# Mutating a nanobody against a nucleotidyl transferase domain

The starting design was a 121-residue nanobody (VHH) directed at a polymerase nucleotidyl transferase domain-containing protein from Pseudomonadota. All structures and outcomes here were computed from predicted interfaces, not measured. Numbering runs sequentially along each chain, without an antibody scheme.

Target: MHLSIAQARDALAALCRRHHIERLEVFGSAARGDDFKPQSDADLLVSFEPGYRVGLDEWDAARRDFEALLGRRVDLVQAGAVRNPFVLRQIERERELLYAA

Starting design: QVQLVESGGGLVQAGGSLRLSCAASGFDFSSNMMRWYRQAPGKEREWVAAIRGDDGSTYYADSVKGRFTISRDNAKNTVYLQMNSLKPEDTAVYYCNVALRGYDGNLYNYWGQGTQVTVSA

Co-folded model of the target and the binder:
């Protein structure tokens, strides 16, 4: 896990609580830590609290907060929404836990 | 033009305190999260603290939690970092930062020139 993500773990947890997120994970280059550049997007995997309805506004608000905290674009992916088996297998290899409620 | 100007750095003994200021202009300060970073010689720049524009909620890196306090004055377009119980490992150039969304949807980071903080044993 790249230091820029790891050092913000408590802040990311606070944003998760603010946005009704029960689980947050990192994958991709930010999880691998060796080709994560200042311009790289952060790939985040989210699970929302059971019963919390997530519309476009709620999704966008969460993404914007993660982007403002991390100072980079965030590719926000809902857990269980990935259908491509090659992408899913890569996520499973790389995923690292940031927050669990 | 976005401008961020840090001040307040200096030489202080371990256990001492300093207060940094960052004067901001050229963007909607009160609507944007402001951040402090630091960079020690030979190390990567690291995030230190952040403060929201809307409700003033604050966030800290583990290494400074309980010792540093970020605050803002929206009337003066200024963000502050109160640094207490300073340690030699806090020695770094401290940078003020904001990430703004451009018309193309991308985030662009803006940085000040930095202010040196040196903590002697």
């Amino acid at each position: 896990m790249h230091l820029s993500i790891a050092q913000a773990r408590d802040a990311l947890a606070a944003l998760c609580r603010r946005h009704h997120i029960e689980r947050l994970e990192v994958f991709g280059s930010a999880a691998r830590g060796d080709d994560f550049k200042p311009q790289s997007d952060a790939d985040l995997l989210v699970s929302f609290e059971p019963g919390y309805r997530v519309g476009l506004d709620e999704w966008d608000a969460a993404r914007r907060d993660f982007e403002a905290l991390l100072g980079r674009r965030v590719d926000l992916v809902q857990a269980g929404a990935v259908r491509n088996p090659f992408v899913l297998r890569q996520i499973e290899r790389e995923r690292e836990l940031l927050y669990a409620a | 033009q976005v401008q961020l100007v840090e001040s307040g750095g200096g030489l202080v003994q371990a256990g001492g305190s300093l207060r940094l200021s960052c004067a901001a202009s050229g963007f909607d300060f009160s609507s944007n999260m402001m951040r402090w970073y630091r960079q020690a010689p030979g190390k990567e720049r690291e995030w230190v603290a952040a403060i929201r524009g809307d409700d003033g909620s604050t966030y800290y890196a583990d290494s400074v939690k309980g010792r540093f306090t970020i605050s803002r004055d929206n009337a003066k377009n200024t963000v502050y970092l109160q640094m207490n119980s300073l340690k030699p490992e806090d020695t770094a150039v401290y940078y003020c930062n904001v990430a703004l969304r451009g018309y193309d949807g991308n985030l662009y980071n803006y940085w000040g020139q930095g202010t040196q903080v040196t903590v002697s044993a």

The binder sat across two helical stretches and a loop. Its W47 and Y59 lay against target Q7, A8, A11 and A14, and its M33 against target A68 and L69. Binder R35 and N109 hydrogen-bonded to the target backbone at L69 to G71. CDR2 met target R18 and D65, while CDR3 reached target E67 and G71 to R73.

Every mutation was made in the binder, on the best design so far, called the parent.

## Round 1: S31K

S31, in CDR1, had no steady contact with the target. Predicted binding after S31K was essentially unchanged. The lysine found no partner either, although binder R35 traded a backbone hydrogen bond from target L70 to A68. The parent was kept.

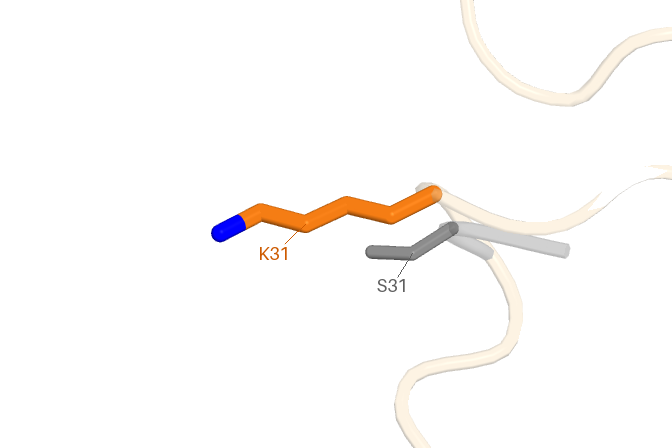
S31K, with the old side chain gray and the new one orange; target residues, blue in these close-ups, are too distant to appear. Throughout, dashed lines are the polar contacts of just the one model drawn; the text counts only contacts that most of the models share.

## Round 2: R52S and A99V

R52, in CDR2, formed a salt bridge with target D65 and lay against target R18 despite their like charges. A99, in CDR3, grazed target G71. After both mutations, the binder was expected to bind more loosely, and they were dropped.

V99 packed against G71 and binder Y59 gained a hydrogen bond to R18, but S52 only brushed R18 and binder W47 lost its packing on target Q7. The missing salt bridge may have outweighed the gains.

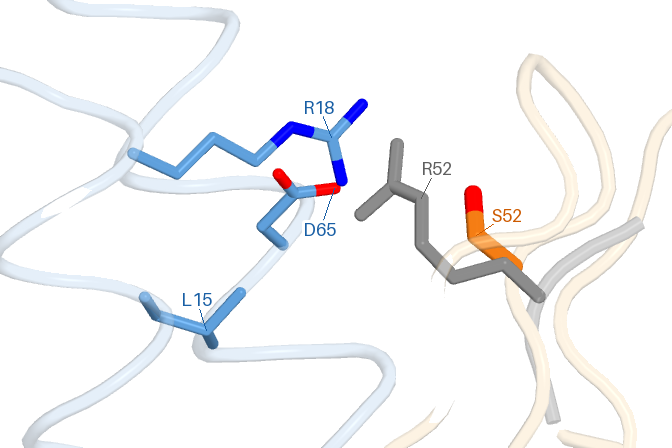
R52S beside target L15, R18 and D65.

## Round 3: S31K and S57T

S31 was clear of the target, and S57, in CDR2, lightly touched target R18. This pair was predicted to be beneficial and became the parent.

The contacts did not explain the gain: K31 stayed free and T57 still only brushed R18. Since S31K alone had been neutral, the threonine probably mattered, by itself or together with the lysine.

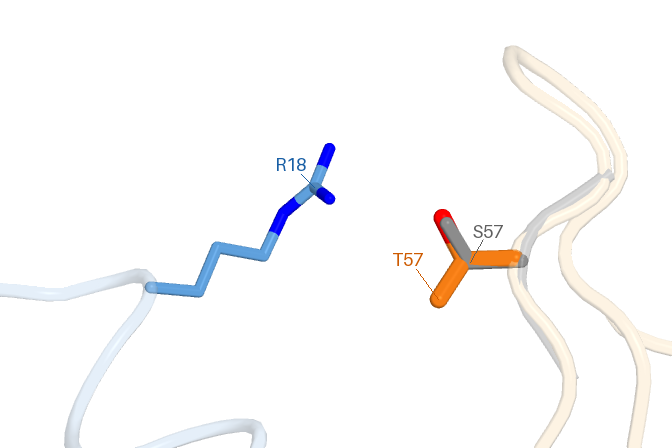
S57T beside target R18.

## Round 4: L107Y

L107, in CDR3, packed against target G71 and R72. In the model, L107Y severely hindered binding and was rejected. No reliable complex emerged. A leucine can nestle against a loop's backbone and the aliphatic part of an arginine, where a larger, rigid ring may not have fitted.

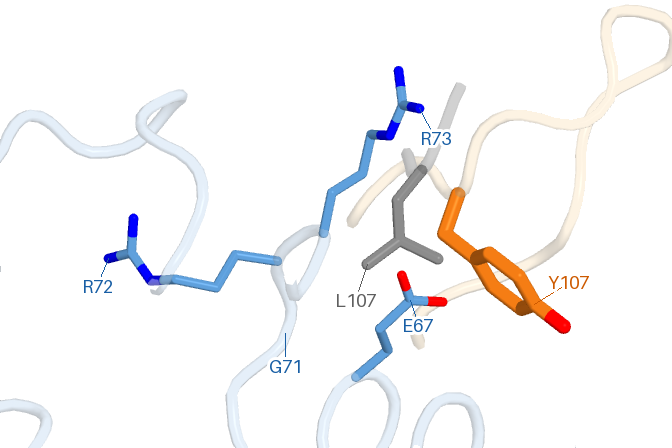
L107Y overlaid on the parent's pose, with target E67, G71, R72 and R73.

## Round 5: R52N and T57Q

R52 bridged to target D65 and lay along target R18, which T57 grazed. With these mutations, the binder was predicted to bind far less strongly, so the parent stayed. The binding position became uncertain. Asparagine lacks arginine's reach and charge, but the glutamine could also have contributed.

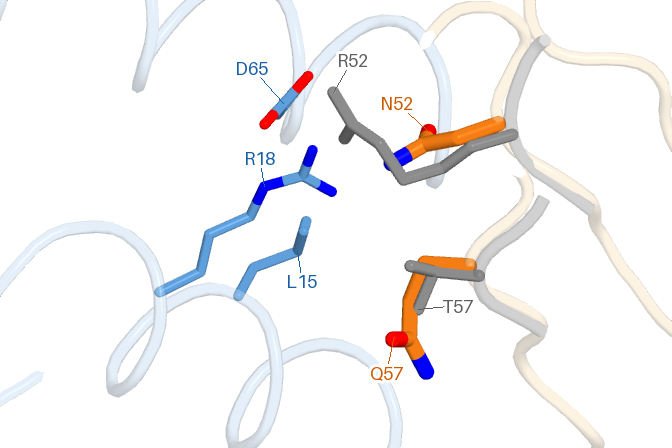
R52N and T57Q with target L15, R18 and D65.

## Round 6: Y59I and G105Y

Y59, in CDR2, covered target A11, A14 and L15, while G105, in CDR3, just reached target R73. Together, the mutations appeared to strongly disfavor computed binding and were discarded. The model could not place the binder with confidence. Removing a flat ring from the alanine-rich helix face or crowding CDR3 could each have been responsible.

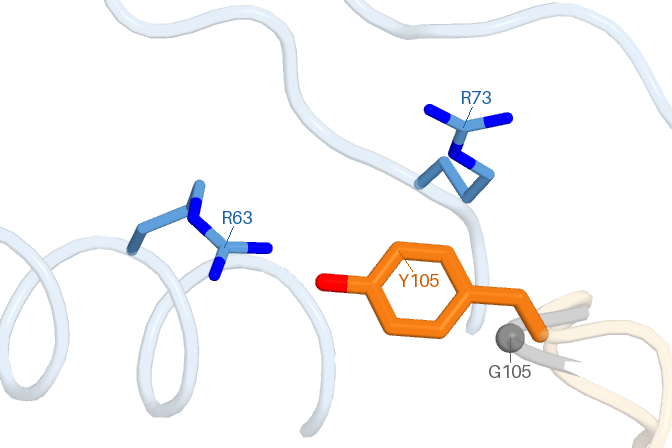
G105Y with target R63 and R73.

## Round 7: R35F, R52Y and L107E

R35, in CDR1, packed against target L69 and hydrogen-bonded to its backbone. R52 engaged target D65 and R18, and L107 rested on target G71 and R72. Predicted binding after the three mutations was greatly reduced, and none was kept.

There was no dependable pose. Phenylalanine cannot donate a side-chain hydrogen bond, tyrosine cannot form a salt bridge, and glutamate is a poor substitute for nonpolar packing, so the blame could not be divided.

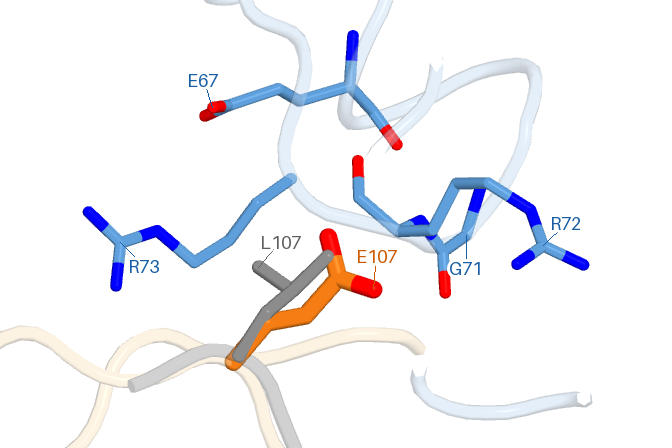
L107E overlaid on the parent's pose, with target E67, G71, R72 and R73.

## Round 8: R52P and D55Y

R52 and D55 formed complementary CDR2 salt bridges, to target D65 and R18 respectively. After these mutations, the binder was expected to bind much more loosely, and the parent stood. No convincing arrangement was found. Both charges were gone, and proline may also have distorted the loop.

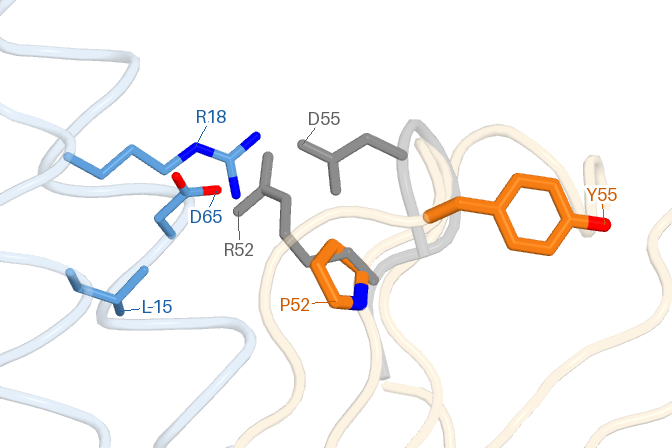
R52P and D55Y with target L15, R18 and D65.

## Round 9: R52L and Y59R

R52 contacted target D65 and R18, and Y59 lay over target A11, A14 and L15. The pair was predicted to be highly detrimental and was set aside. The complex was left poorly defined, plausibly because a nonpolar residue now faced charges while a charged one faced a nonpolar patch.

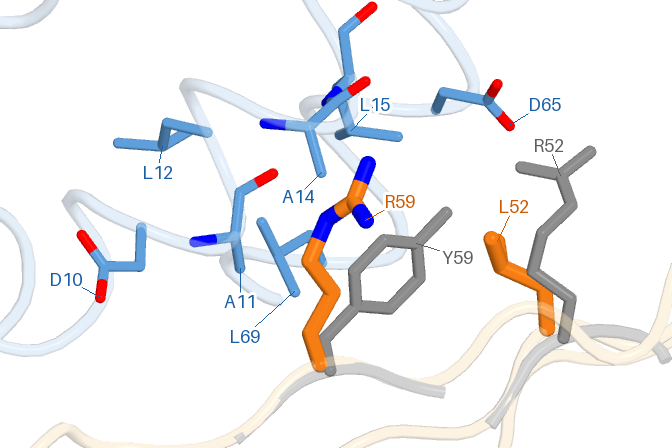
Y59R and R52L overlaid on the parent's pose, with target D10, A11, L12, A14, L15, D65 and L69.

## Round 10: T57D and A99Q

T57 brushed target R18, and A99 brushed target G71. In the model, these mutations badly hindered binding, so the parent remained. No trustworthy pose resulted. An aspartate near R18 might seem attractive, but it added charge close to binder D54 and D55, and glutamine may have been too long for the space beside G71.

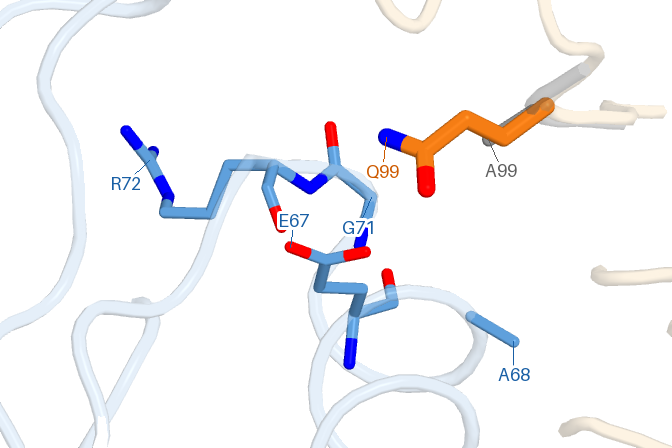
A99Q overlaid on the parent's pose, with target E67, A68, G71 and R72.

## Round 11: F29D, N106S and Y108E

F29 in CDR1 and Y108 in CDR3 had no steady target contacts, and N106 by now only grazed target R73. With all three mutations, the binder was predicted to bind more strongly, and it became the parent.

D29 and E108 stayed off the target, while S106 still grazed R73. Binder R101 newly packed against target R64, despite their like charges. CDR3 may have settled differently, or the added negative charge may have suited this arginine-rich surface. No single mutation could be credited.

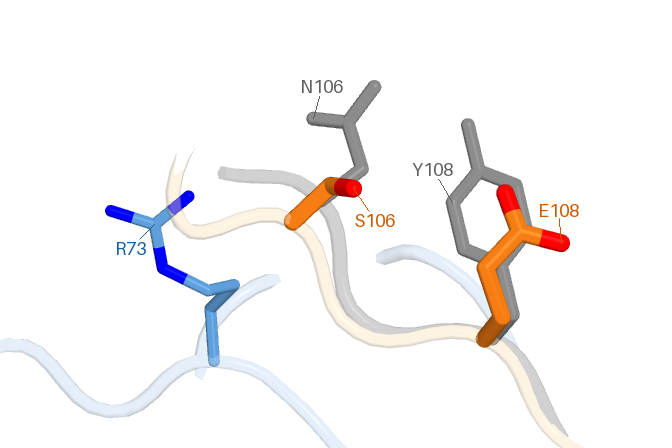
N106S and Y108E with target R73.

## Round 12: S106A

S106 made only light contact with target R73. Taken on its own, S106A appeared to strongly disfavor predicted binding and was dropped. Alanine touched R73 just as lightly, so the contacts gave no explanation. The serine hydroxyl perhaps helped hold CDR3 in shape.

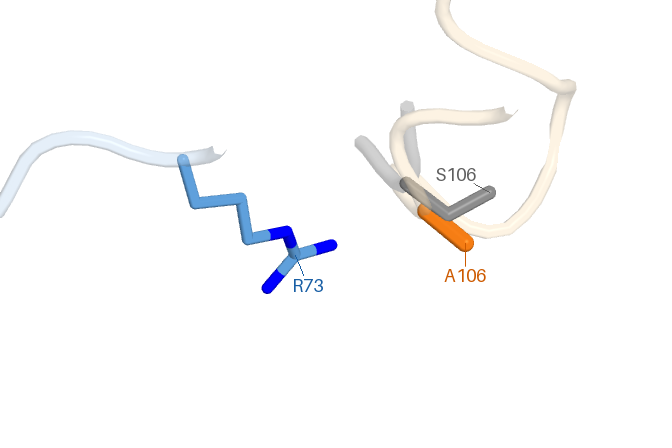
S106A beside target R73.

## Round 13: R52N

R52 still paired with target D65 and packed against target R18. Computed binding after R52N was sharply reduced, and the parent was retained.

N52 only skimmed both residues, and binder L107 lost its packing on target R73. This single mutation isolated position 52. Consistent with every earlier replacement there, it suggested that a long, positive side chain was needed to reach D65.

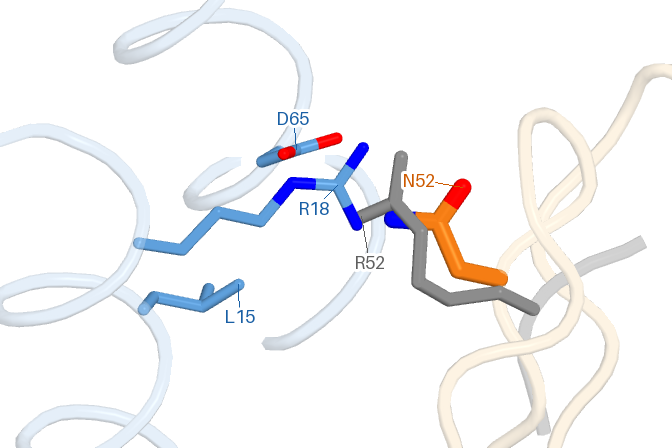
R52N with target L15, R18 and D65.

## Round 14: R101Q and L107Q

R101, in CDR3, formed a salt bridge with target E67, packed against R64 and sat near R63. L107 now rested on target R72 and R73. After both mutations, the binder was expected to bind far more loosely, and neither was kept. Its placement became unreliable, with the loss of either the salt bridge or the leucine packing a possible cause.

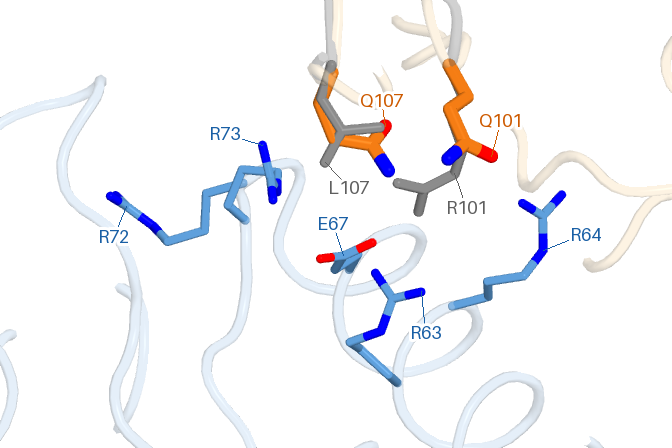
L107Q and R101Q overlaid on the parent's pose, with target R63, R64, E67, R72 and R73.

## Round 15: D54T, A99L and L107Y

D54, in CDR2, now only brushed target R18. A99 grazed target G71, and L107 lay on target R72 and R73. The set was predicted to be very detrimental and was rejected. No credible complex formed. L107Y alone had done the same in round 4, so little could be inferred about the other two.

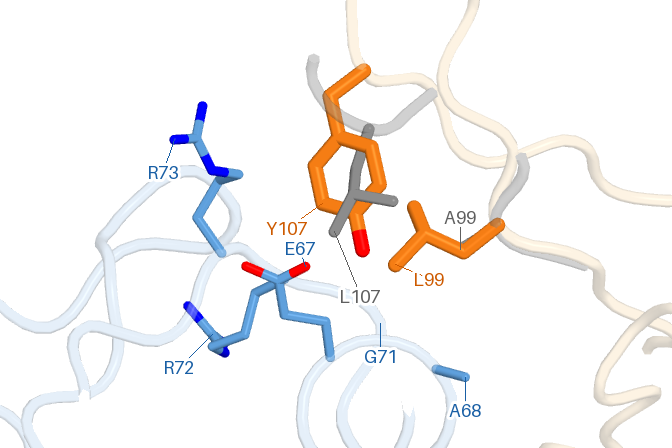
L107Y and A99L overlaid on the parent's pose, with target E67, A68, G71, R72 and R73.

## Round 16: G53L

G53, in CDR2, had no steady target contact. In the model, G53L helped binding, and it was carried forward.

The leucine made no steady contact either, but binder M33 gained packing on target D65, and binder Y59 on target L69. The effect was probably indirect, with a less flexible CDR2 seating nearby side chains more closely.

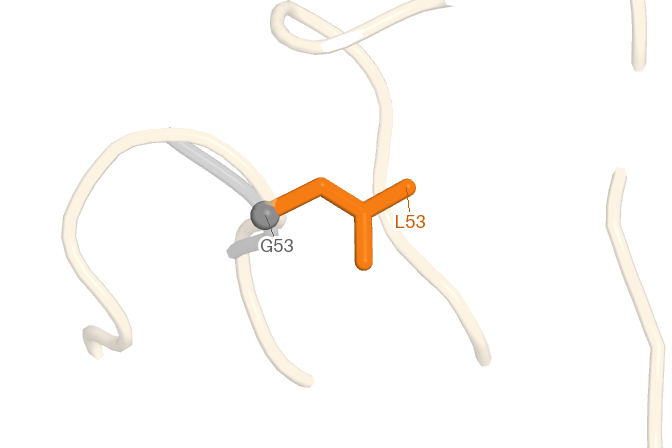
G53L, with no target residue near enough to be drawn.

## Round 17: D29K and R101D

D29 was away from the target, while R101 paired with target E67 near target R63 and R64. With both charges reversed, the binder was predicted to bind less strongly, so the parent stayed.

K29 remained free. D101 formed a salt bridge with target R73 instead, and binder W47 lost a backbone hydrogen bond to target Q7. The new pairing may have shifted the binder, or the positive charge at 29 may have been unfavorable.

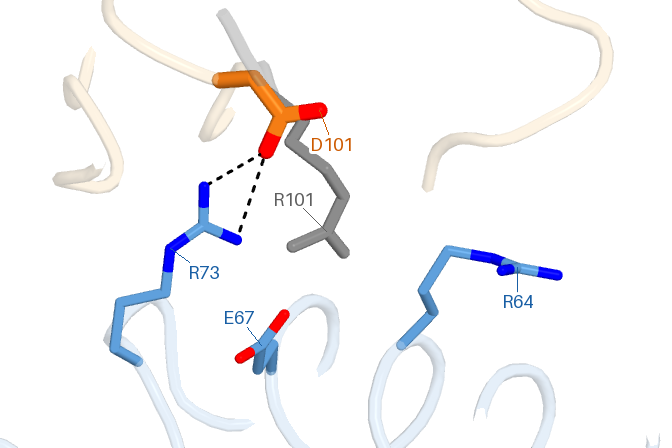
R101D with target R64, E67 and R73.

## Round 18: R101S

R101 again began paired with target E67 and close to target R63 and R64. Taken on its own, R101S appeared neutral for predicted binding, and the parent was kept.

Serine made no steady contact, so attraction to E67 had perhaps been offset by repulsion from the arginines. This made L107Q the likelier cause in round 14, though R101Q was never tested alone.

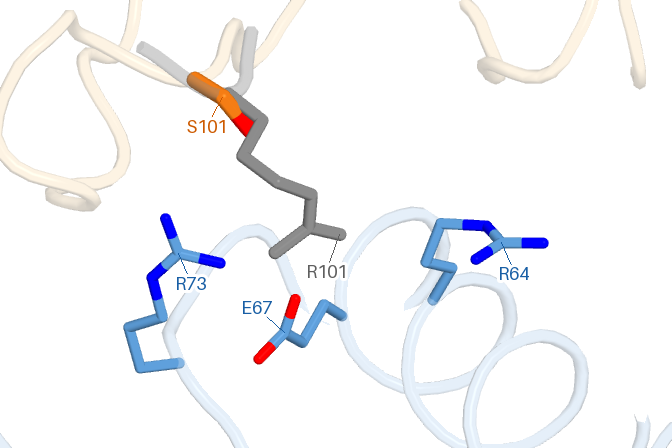
R101S with target R64, E67 and R73.

## Round 19: G105S

G105 now made a backbone hydrogen bond to target R73. Predicted binding after G105S was about the same, and the mutation was not adopted. S105 kept that bond, and binder L107 added packing on target E67. A backbone contact can evidently survive a small side chain here.

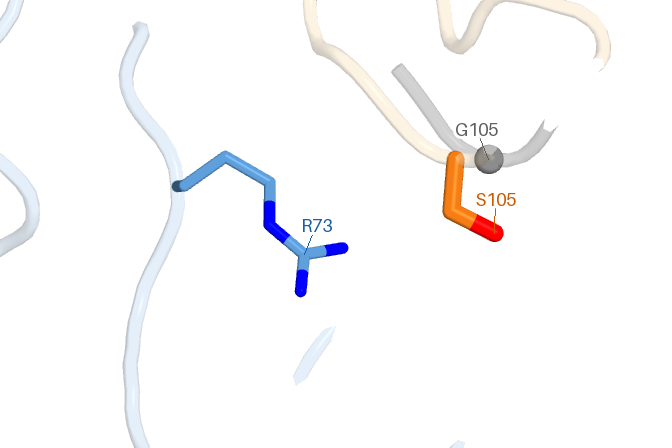
G105S beside target R73.

## The resulting design

The best design came from round 16 and carried F29D, S31K, G53L, S57T, N106S and Y108E. Its interface was modelled confidently, and its predicted binding was far better than the start's.

Final design: QVQLVESGGGLVQAGGSLRLSCAASGFDDSKNMMRWYRQAPGKEREWVAAIRLDDGTTYYADSVKGRFTISRDNAKNTVYLQMNSLKPEDTAVYYCNVALRGYDGSLENYWGQGTQVTVSA

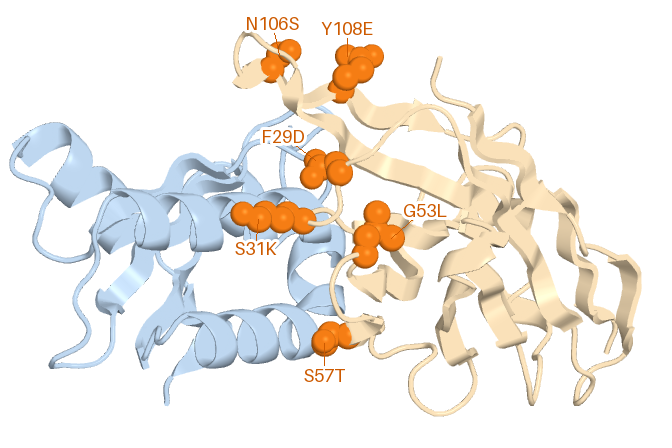
The whole final complex, with the target pale blue, the binder pale orange and side chains that differ from the start as orange spheres.

## What this target wants

The predictions favored a long, positive side chain at binder position 52 to reach target D65, and a leucine at 107 against target R72 and R73. Single mutations supported both, as well as serine over alanine at 106 and leucine over glycine at 53.

Other contacts stood in the final model without being tested singly. Binder M33, W47 and Y59 supplied nonpolar and aromatic cover for target A8, A11, A14, L15, A68 and L69. Binder R35 and N109 hydrogen-bonded to the target backbone from A68 to G71. Binder D55 paired with target R18, and binder K65 with target D10.

The predictions argued against losing the arginine at 52 or placing tyrosine at 107. Less certainly, they disfavored polar residues at 107, larger ones at 99 and replacing Y59. Serine was tolerated at 101 and 105. The predicted gains came from mutations at the edge of the interface or outside it, with the central side chains left intact.